# A minibinder against an Atopobiaceae acylphosphatase

The starting design is a minibinder of 84 residues that meets its target, an acylphosphatase from Atopobiaceae, with several strands, their loops and a helix. All structures described here, and every gain, loss or tie in binding, are computed rather than measured.

Target sequence: MGFRWPWRRKATASVPDEMAAAKHAGALAQDIARAGGGAPQRLRLRYAGKVQAVGFRFQAQMLAKSTGCVGWVQNLDDGDVLVEVQGTPSQLKAFRRGIQDLSDSPDTWISCRLASQTTVPLAQGEKDFRVRY

Starting design: GVKEVKSLGRTFKVLKAKEFISYYGYNSTLFLTEFIHKGKKRYALFLYVKEHNDLDFAHPGLTPDLELAKRLFEFLIEYLIKLV

Structure prediction before any mutation:
């Protein structure tokens, strides 16, 4: 399994640039989530690619917080990452867009492909988004 | 204490480490580390969760800016304890 360091493109990036990129992605996703509404749904998402040992789970957690989603993210033994994420349709759209933006960004090591998406029953009582082990 | 973190076939020198109990009750350690790339220093953050022997980057990417890395280190500790 190969790993590419992103430092070649951003090795001289200033403090504001790195923080701004992460904050901007979260802020944009949050704005999209605020614009929408509707009944909650829950999705099971499987991500493949360079998604383990590159900070994906932590970024998913921060993105879920900024978009208002609850659920969990878990590394799978085959190298994929599994996400269950719950929110309104707009919140879920914002979450998925934020993950894709991280993958498309030259500033991250994440390079993911959405391998599957299924709708699953709502979970009750979740108050946050956690890394599951 | 821990002097090195190994990830993806690379070795990172530990500059600072902080142990804490996370919001979910996990015994966790955040590491501020240094990696030499083409003769230049770069800094990275790692999170270790003892209960699951799990190590990952706590923030994707490297920075040449030590002061940013120190600020992220303090921010992430507070975030992981409080989730705010």
């Amino acid at each position: 399994m190969g790993f590419r360091w992103p430092w070649r493109r951003k090795a001289t990036a200033s403090v504001p640039d790195e923080m701004a990129a992460a904050k901007h992605a979260g802020a944009l996703a949050q704005d999209i989530a605020r614009a929408g509404g509707g009944a909650p749904q829950r999705l099971r998402l499987r991500y493949a690619g360079k998604v383990q040992a590159v900070g994906f789970r932590f970024q998913a957690q921060m993105l879920a917080k900024s978009t208002g989603c609850v659920g969990w993210v878990q590394n799978l033994d085959d190298g994929d990452v599994l996400v269950e994420v719950q929110g309104t349709p707009s919140q879920l759209k914002a979450f998925r867009r934020g993950i894709q933006d991280l993958s498309d960004s030259p500033d991250t090591w994440i390079s993911c492909r959405l391998a599957s998406q299924t709708t699953v029953p709502l979970a009750q009582g979740e108050k946050d988004f956690r890394v599951r082990y | 204490g821990v002097k090195e973190v190994k990830s993806l076939g690379r070795t990172f020198k530990v500059l600072k480490a902080k142990e804490f109990i996370s919001y979910y009750g996990y015994n966790s350690t955040l590491f501020l580390t240094e990696f030499i790339h083409k003769g230049k220093k770069r800094y990275a953050l790692f999170l270790y969760v003892k209960e699951h022997n799990d190590l990952d980057f706590a923030h994707p990417g490297l920075t040449p800016d030590l002061e940013l890395a120190k600020r992220l280190f303090e921010f992430l500790i507070e975030y992981l304890i409080k989730l705010v």

On the binder's fifth strand, Asp54 and Asp56 form salt bridges with target Arg57, and Asp56 also hydrogen bonds to the target backbone at Val54 and Gly55. Binder Phe57 and Leu62 lie against target Trp109, while binder Tyr26, Val49 and His52 gather around target Tyr133. The binder's helix reaches target Glu18, Met19 and Lys65. Each trial is compared with the working design, the best sequence up to that point.

## Trial 1: Y23D

The Y23D mutation is predicted to be neutral for binding. Binder Tyr23, in a loop, only grazes target Asp128, and the aspartate finds no lasting partner as the binder shifts. The ring seems to contribute little, and the starting sequence remains the working design.

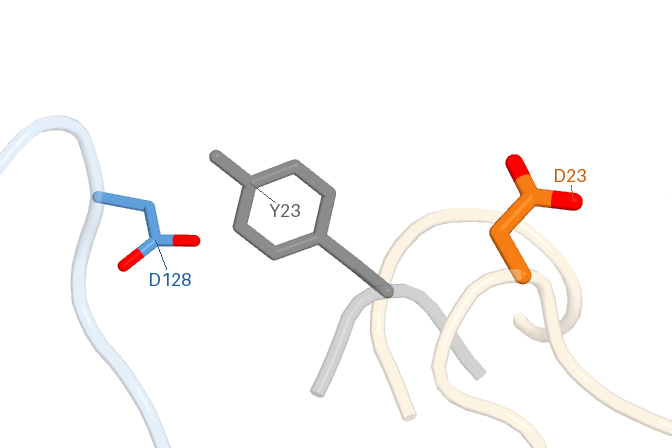
Y23D beside target Asp128, with the old side chain in gray, the new one in orange and the target in blue. In every panel, a dashed line is a polar contact in that particular model; the discussion ignores those that don't recur across predictions.

## Trial 2: F12I+L62V

Predicted binding deteriorates sharply after F12I+L62V, and the pair is dropped. Binder position 12, on the second strand, has no stable target contact with either residue. At loop position 62, valine keeps leucine's contact with target Trp109 but loses target Trp5. Either mutation could be responsible, with F12I perhaps acting through the binder's own fold.

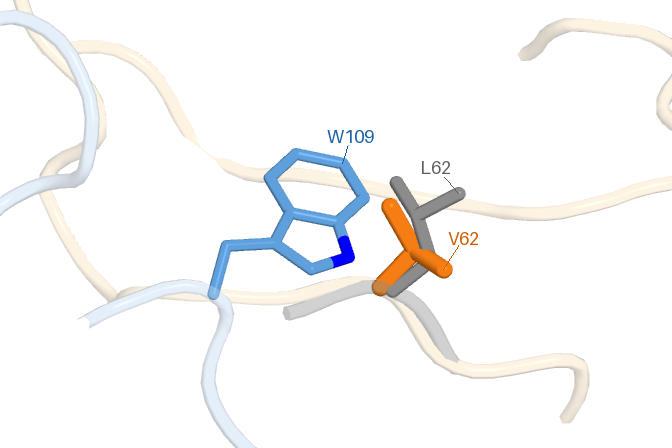
L62V near target Trp109, with the old binder laid onto the new pose.

## Trial 3: Y24Q+F57E

In a word, the prediction for Y24Q+F57E is neutral, so neither is kept. Glutamine at binder loop position 24 exchanges tyrosine's hydrogen bond to target Asp128 for one to the backbone of target Val131. Binder Glu57 loses the ring's contact with target Trp109, but the pose shifts and binder Phe35 meets that tryptophan. These exchanges may cancel out.

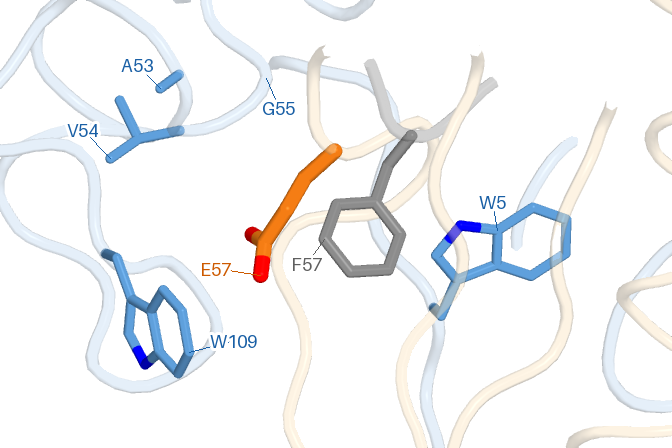
F57E among target Trp5, Val54 and Trp109.

## Trial 4: D56L+L83R

The computed change in binding for D56L+L83R is a large decrease, and both are discarded. Leucine cannot supply the salt bridge or hydrogen bonds of binder Asp56. Arginine replaces the helix residue Leu83, which lay by target Lys65 and Asp128. The variant cannot be placed reliably, so its contacts are unknown, though the missing carboxylate is a plausible cause.

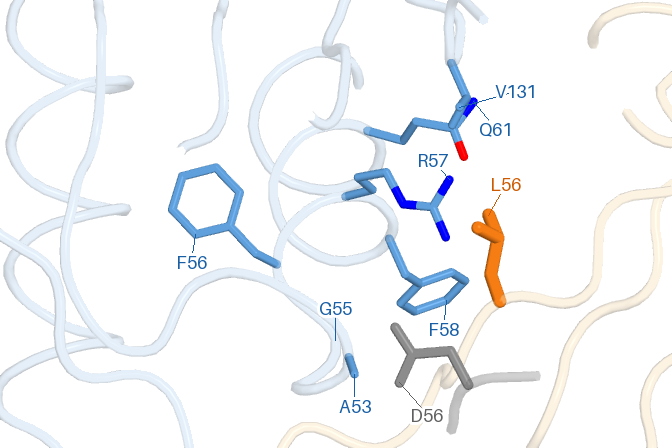
D56L with target Ala53, Gly55, Arg57 and Phe58.

## Trial 5: F35I+D56G

The F35I+D56G pair is expected to hurt binding badly and is not retained. Binder Phe35, on the third strand, has no regular target partner in the working design. Glycine removes the Asp56 side chain that engaged target Arg57 and may also loosen its strand. No dependable pose emerges, so blaming position 56 remains an inference.

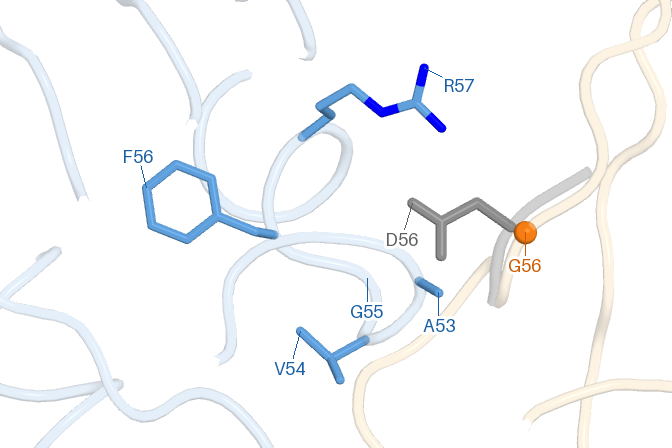
D56G near target Val54, Gly55 and Arg57, with the variant laid onto the earlier pose.

## Trial 6: Y24I+D54T

Modelled binding weakens after Y24I+D54T, and the working design stands. Binder Ile24 touches target Tyr133 instead of target Asp128 and Arg130. Binder Thr54, being uncharged, loses the salt bridge to target Arg57, and it only brushes Tyr133. Although binder Tyr23 gains hydrogen bonds in the shifted pose, they apparently do not repay these losses.

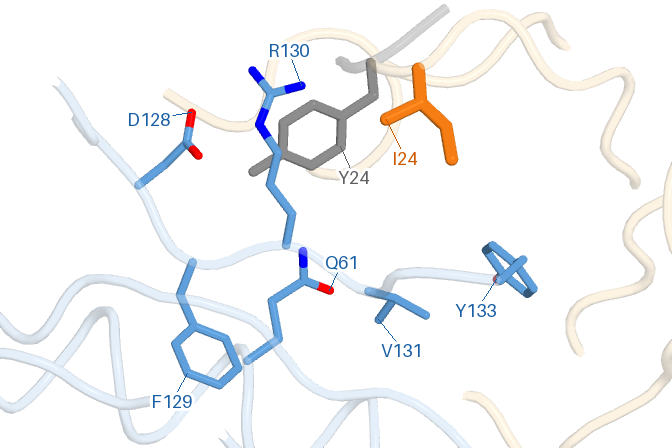
Y24I with target Asp128, Arg130 and Tyr133.

## Trial 7: D56F+P60L

Put briefly, D56F+P60L is predicted to be far worse, and it is set aside. A bulky nonpolar ring replaces binder Asp56, and leucine replaces the rigid loop proline that rested against target Gln59 and Thr108. The resulting pose is too uncertain to read. Lost polar bonds, a looser loop or both could be responsible.

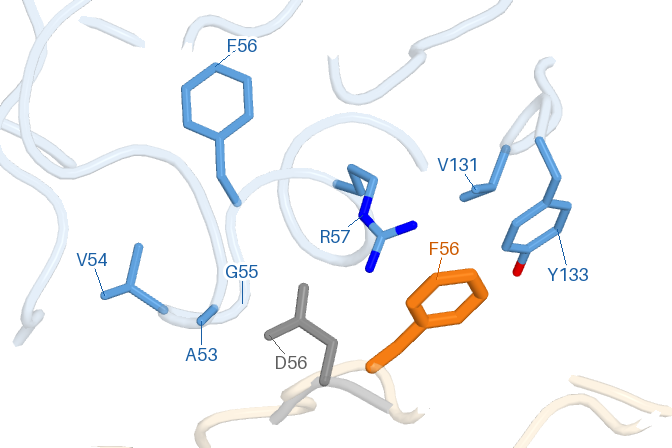
D56F near target Val54, Gly55 and Arg57, with the variant superimposed on the earlier pose.

## Trial 8: Y24K+D56A

For Y24K+D56A, the estimated effect on binding is a decrease, and neither mutation is kept. Binder Ala56 still touches target Ala53 but forfeits the salt bridge and the bonds to the target backbone. Binder Lys24 loses the hydrogen bond to target Asp128 and brings positive charge close to target Arg130. Both changes plausibly spoil the electrostatic match.

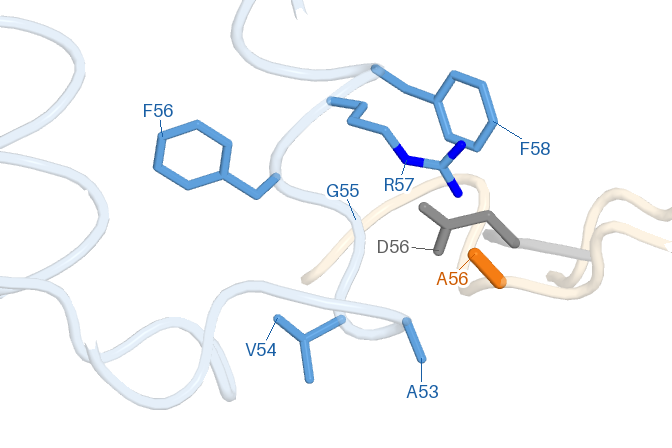
D56A facing the target segment from Ala53 to Phe58.

## Trial 9: H37L+F75M

The H37L+F75M pair is computed to be neutral for binding and is not adopted. Neither histidine nor leucine at binder position 37, on the third strand, engages the target consistently. In the helix, binder Phe75 skims target Met62, and methionine gives up even that. There seems to be little interface here to lose in this pose.

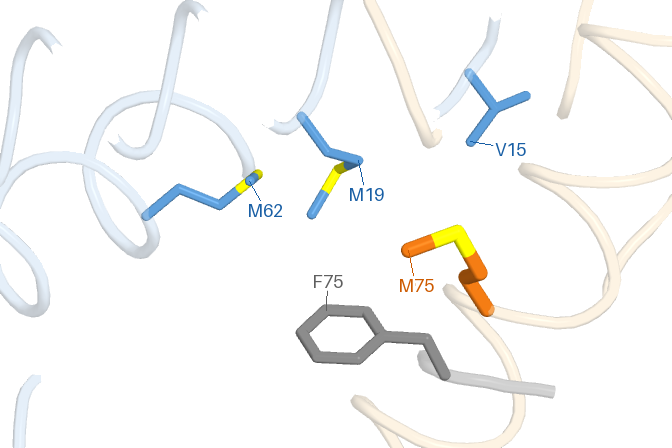
F75M with target Val15, Met19 and Met62.

## Trial 10: Y23K+P64E

Predicted binding remains comparable after Y23K+P64E, leaving the working design unchanged. Binder Lys23 loses tyrosine's faint contact with target Asp128, and position 64 has no persistent partner before or after. These loop sites probably accept charges because they lie outside the main interface.

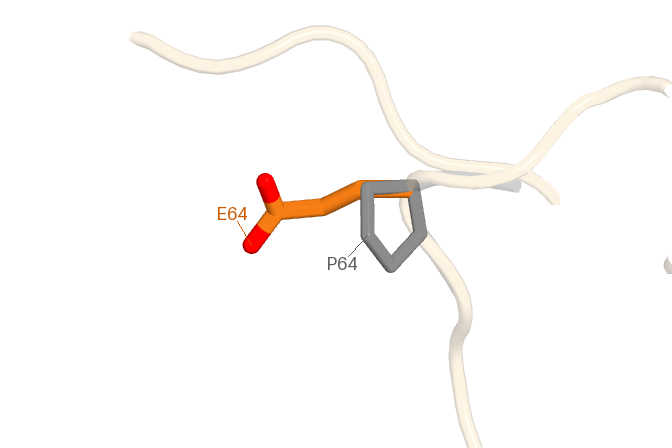
P64E, with the old binder laid onto the new pose and no target residue near enough to draw.

## Trial 11: H52L+T63Y

In short, the prediction for H52L+T63Y is much worse, and the pair is rejected. Both sites lie in binder loops. Leu52 preserves histidine's contact with target Tyr133, while Tyr63 just reaches target Trp5, where threonine had no regular partner. The pose shifts, but these contacts do not explain so large a loss.

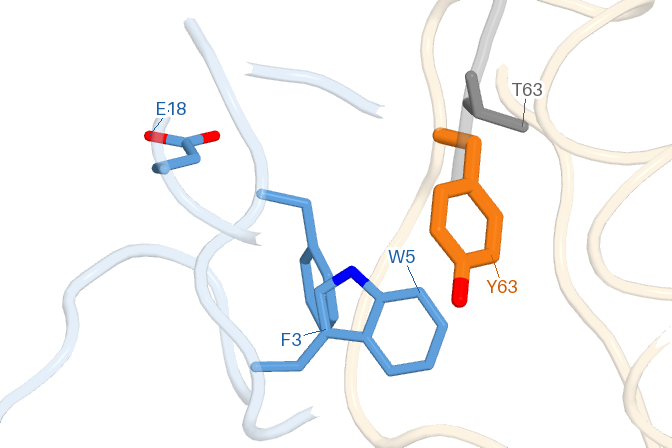
T63Y near target Phe3, Trp5 and Glu18.

## Trial 12: L62S

The computed change in binding for L62S is an increase, and the mutation enters the working design. Binder Ser62 stays against target Trp109 but leaves target Trp5, and in the adjusted pose binder Pro60 gains target Ile110. A small polar residue may let the loop settle more comfortably. Valine also lost Trp5, so that loss alone is unlikely to explain trial 2.

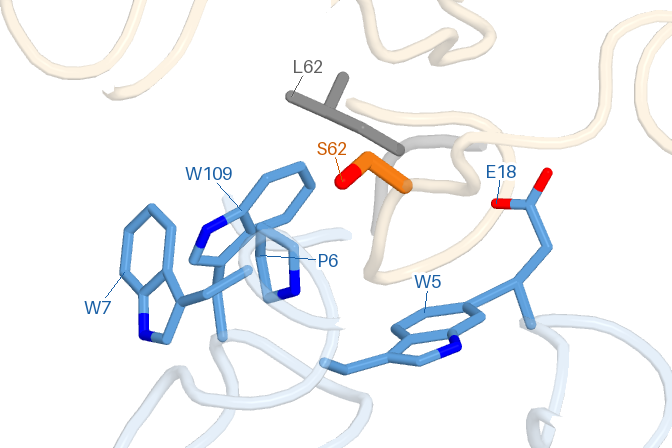
L62S with target Trp5, Trp7 and Trp109.

## Trial 13: L76Y+L83N

The L76Y+L83N pair is predicted to help binding, and both helix mutations are carried forward. Binder Leu76 scarcely reached target Met62, whereas the larger tyrosine lies against both Met62 and target Phe58, suitable partners for an aromatic ring. Binder position 83 moves from target Asp128 to Lys65 on becoming asparagine.

As the pose shifts, the backbone of binder Ala58 hydrogen bonds to target Gln59, and binder His59 bonds to target Trp7. The gain cannot be assigned to either mutation alone.

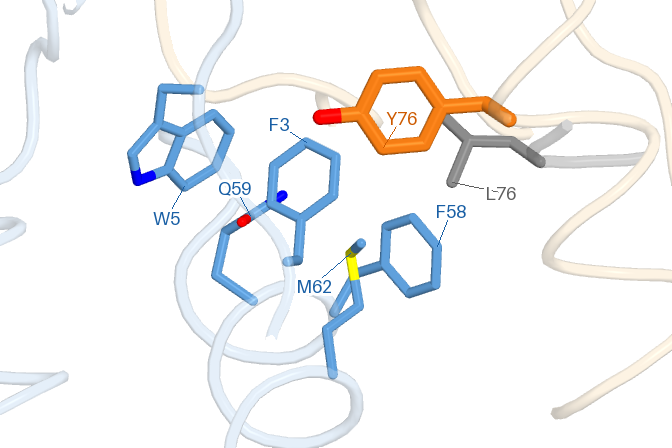
L76Y among target Phe58, Gln59 and Met62.

## Trial 14: F57Y+A58T

Modelled binding falls steeply after F57Y+A58T, so both are dropped. Binder Tyr57 keeps phenylalanine's partners, and Thr58 in the adjoining loop adds contact with target Phe58. However, target Trp109 loses its backbone hydrogen bond with binder Pro60 and its contact with binder Ser62. The added bulk may displace the loop, though the mixed gains and losses explain the result only partly.

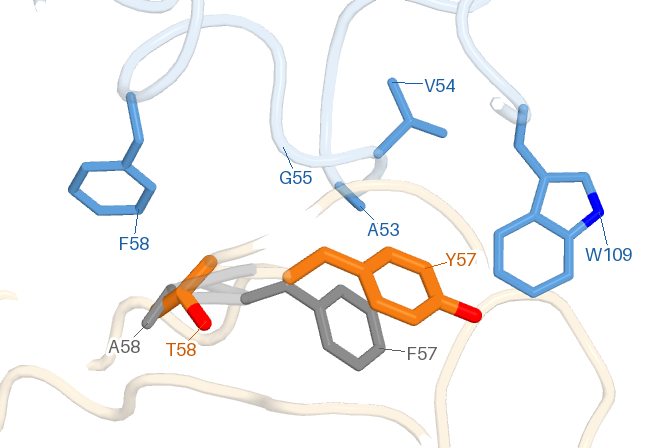
F57Y+A58T with target Val54, Phe58 and Trp109.

## Trial 15: Y24R+H59M

In a word, the forecast for Y24R+H59M is worse, and neither is retained. Binder Arg24 gains a salt bridge with target Asp128 but also lies against the positively charged target Arg130. In its loop, binder Met59 still touches target Trp7 but loses histidine's hydrogen bond to it, along with the contact to target Trp5. These costs may outweigh the new ion pair.

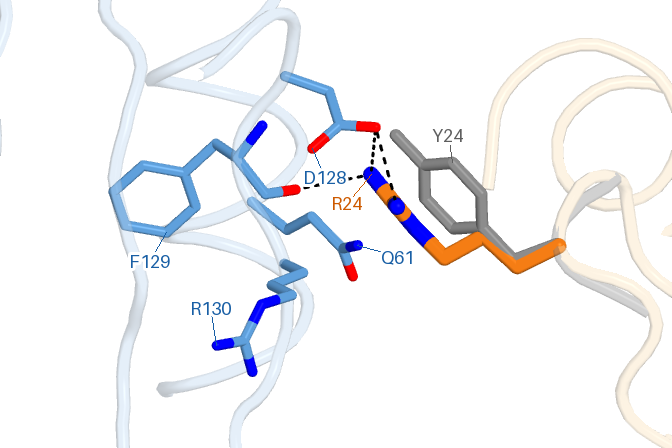
Y24R beside target Asp128 and Arg130, with the old binder laid onto the new pose.

## Trial 16: F57A+V84L

For F57A+V84L, the expected effect on binding is an increase, and both join the working design. Binder Ala57 still meets target Val54 and Trp109, and binder Ala44 and Phe46 now reach that tryptophan, perhaps using room the ring vacated. At the binder's terminus, the longer Leu84 lies against target Val131 and Tyr133, whereas valine met target Phe58 and Gln61. Together, these nonpolar contacts appear to outweigh the hydrogen bonds lost at binder Ala58 and His59.

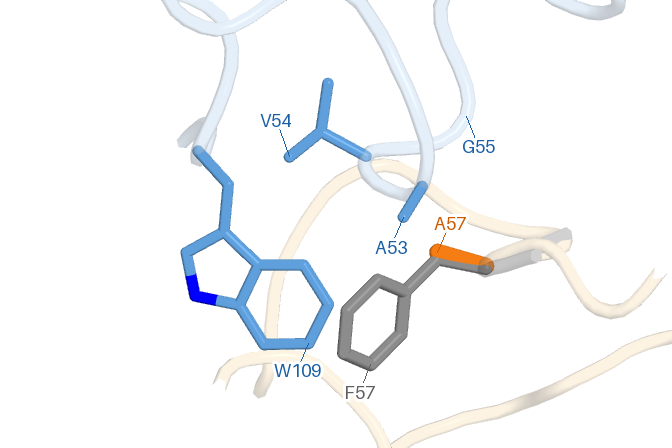
F57A near target Val54 and Trp109, with the old binder superimposed on the new pose.

## Trial 17: R71M

The R71M mutation is predicted to be neutral for binding and is not kept. Binder Arg71, in the helix, has no lasting target contact, and methionine only grazes target Pro16. Charge at this peripheral site seems to matter little.

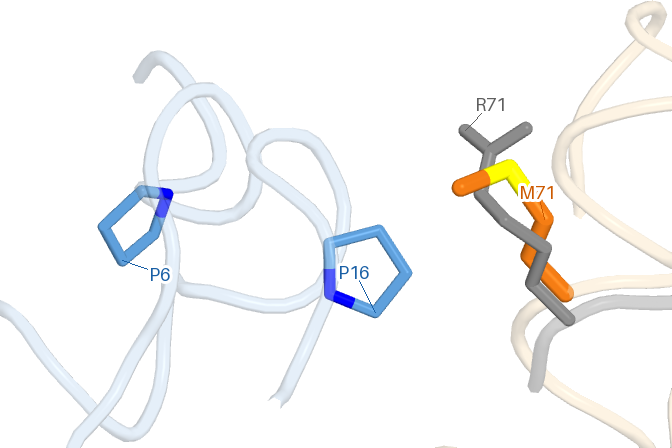
R71M with target Pro6 and Pro16.

## Trial 18: F46W+H59Y

Computed binding stays comparable after F46W+H59Y, and the working design holds. On the fourth strand, binder Trp46 meets target Trp109 as phenylalanine did. Binder His59 by now only brushes target Glu18 and Trp109, and tyrosine finds no stable partner. The larger rings apparently add little.

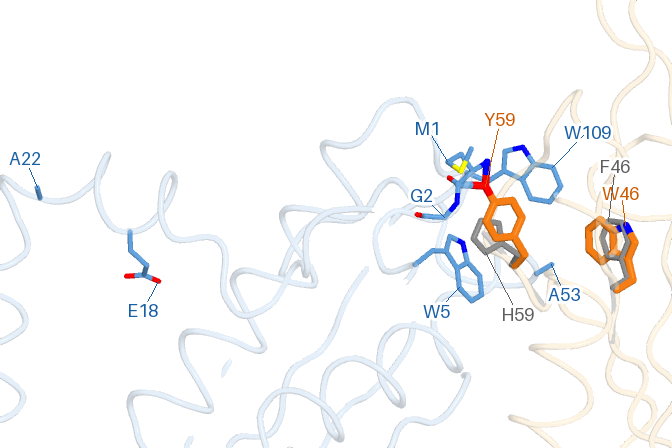
F46W+H59Y with target Trp5, Glu18 and Trp109.

## The resulting design and the target's preferences

The best design overall is that of trial 16, which carries F57A+L62S+L76Y+L83N+V84L. It is predicted to bind far better than the start, and its interface is modelled with confidence.

Final design: GVKEVKSLGRTFKVLKAKEFISYYGYNSTLFLTEFIHKGKKRYALFLYVKEHNDLDAAHPGSTPDLELAKRLFEFYIEYLIKNL

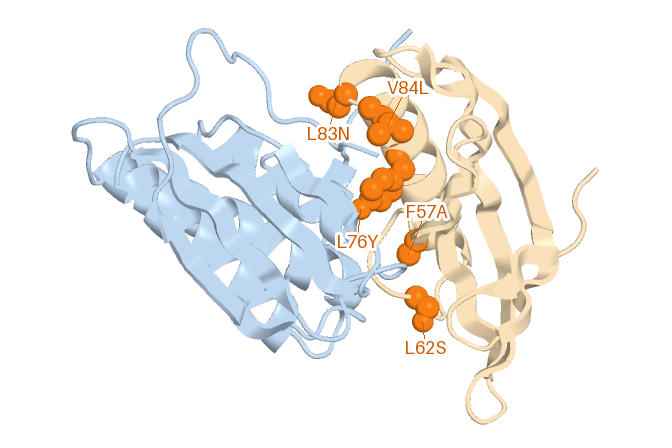
The whole final complex, with the target in pale blue, the binder in pale orange and the side chains that differ from the start as orange spheres.

The predictions favor aspartates at binder positions 54 and 56, facing target Arg57, with Asp56 also bonding to the target backbone. Every variant that replaces either fares worse, although each carries a second mutation.

Around this polar center, they favor close nonpolar contact. Binder Ala44, Phe46, Ala57 and Pro60 surround target Trp109, while binder Tyr26, Val49, His52 and Leu84 meet target Tyr133. Along the binder helix, the aromatic Phe75, Tyr76 and Tyr79 cover target Met62, and the polar Asn83 hydrogen bonds to target Lys65. Serine is preferred to leucine at binder position 62, the only gain traced to a single mutation, even though it ends up outside the interface.

The predictions argue against removing either aspartate. More tentatively, since the evidence comes from pairs, they also disfavor positive charge at binder position 24 beside target Arg130, added bulk at binder positions 57 and 58, and the combinations F12I+L62V and H52L+T63Y.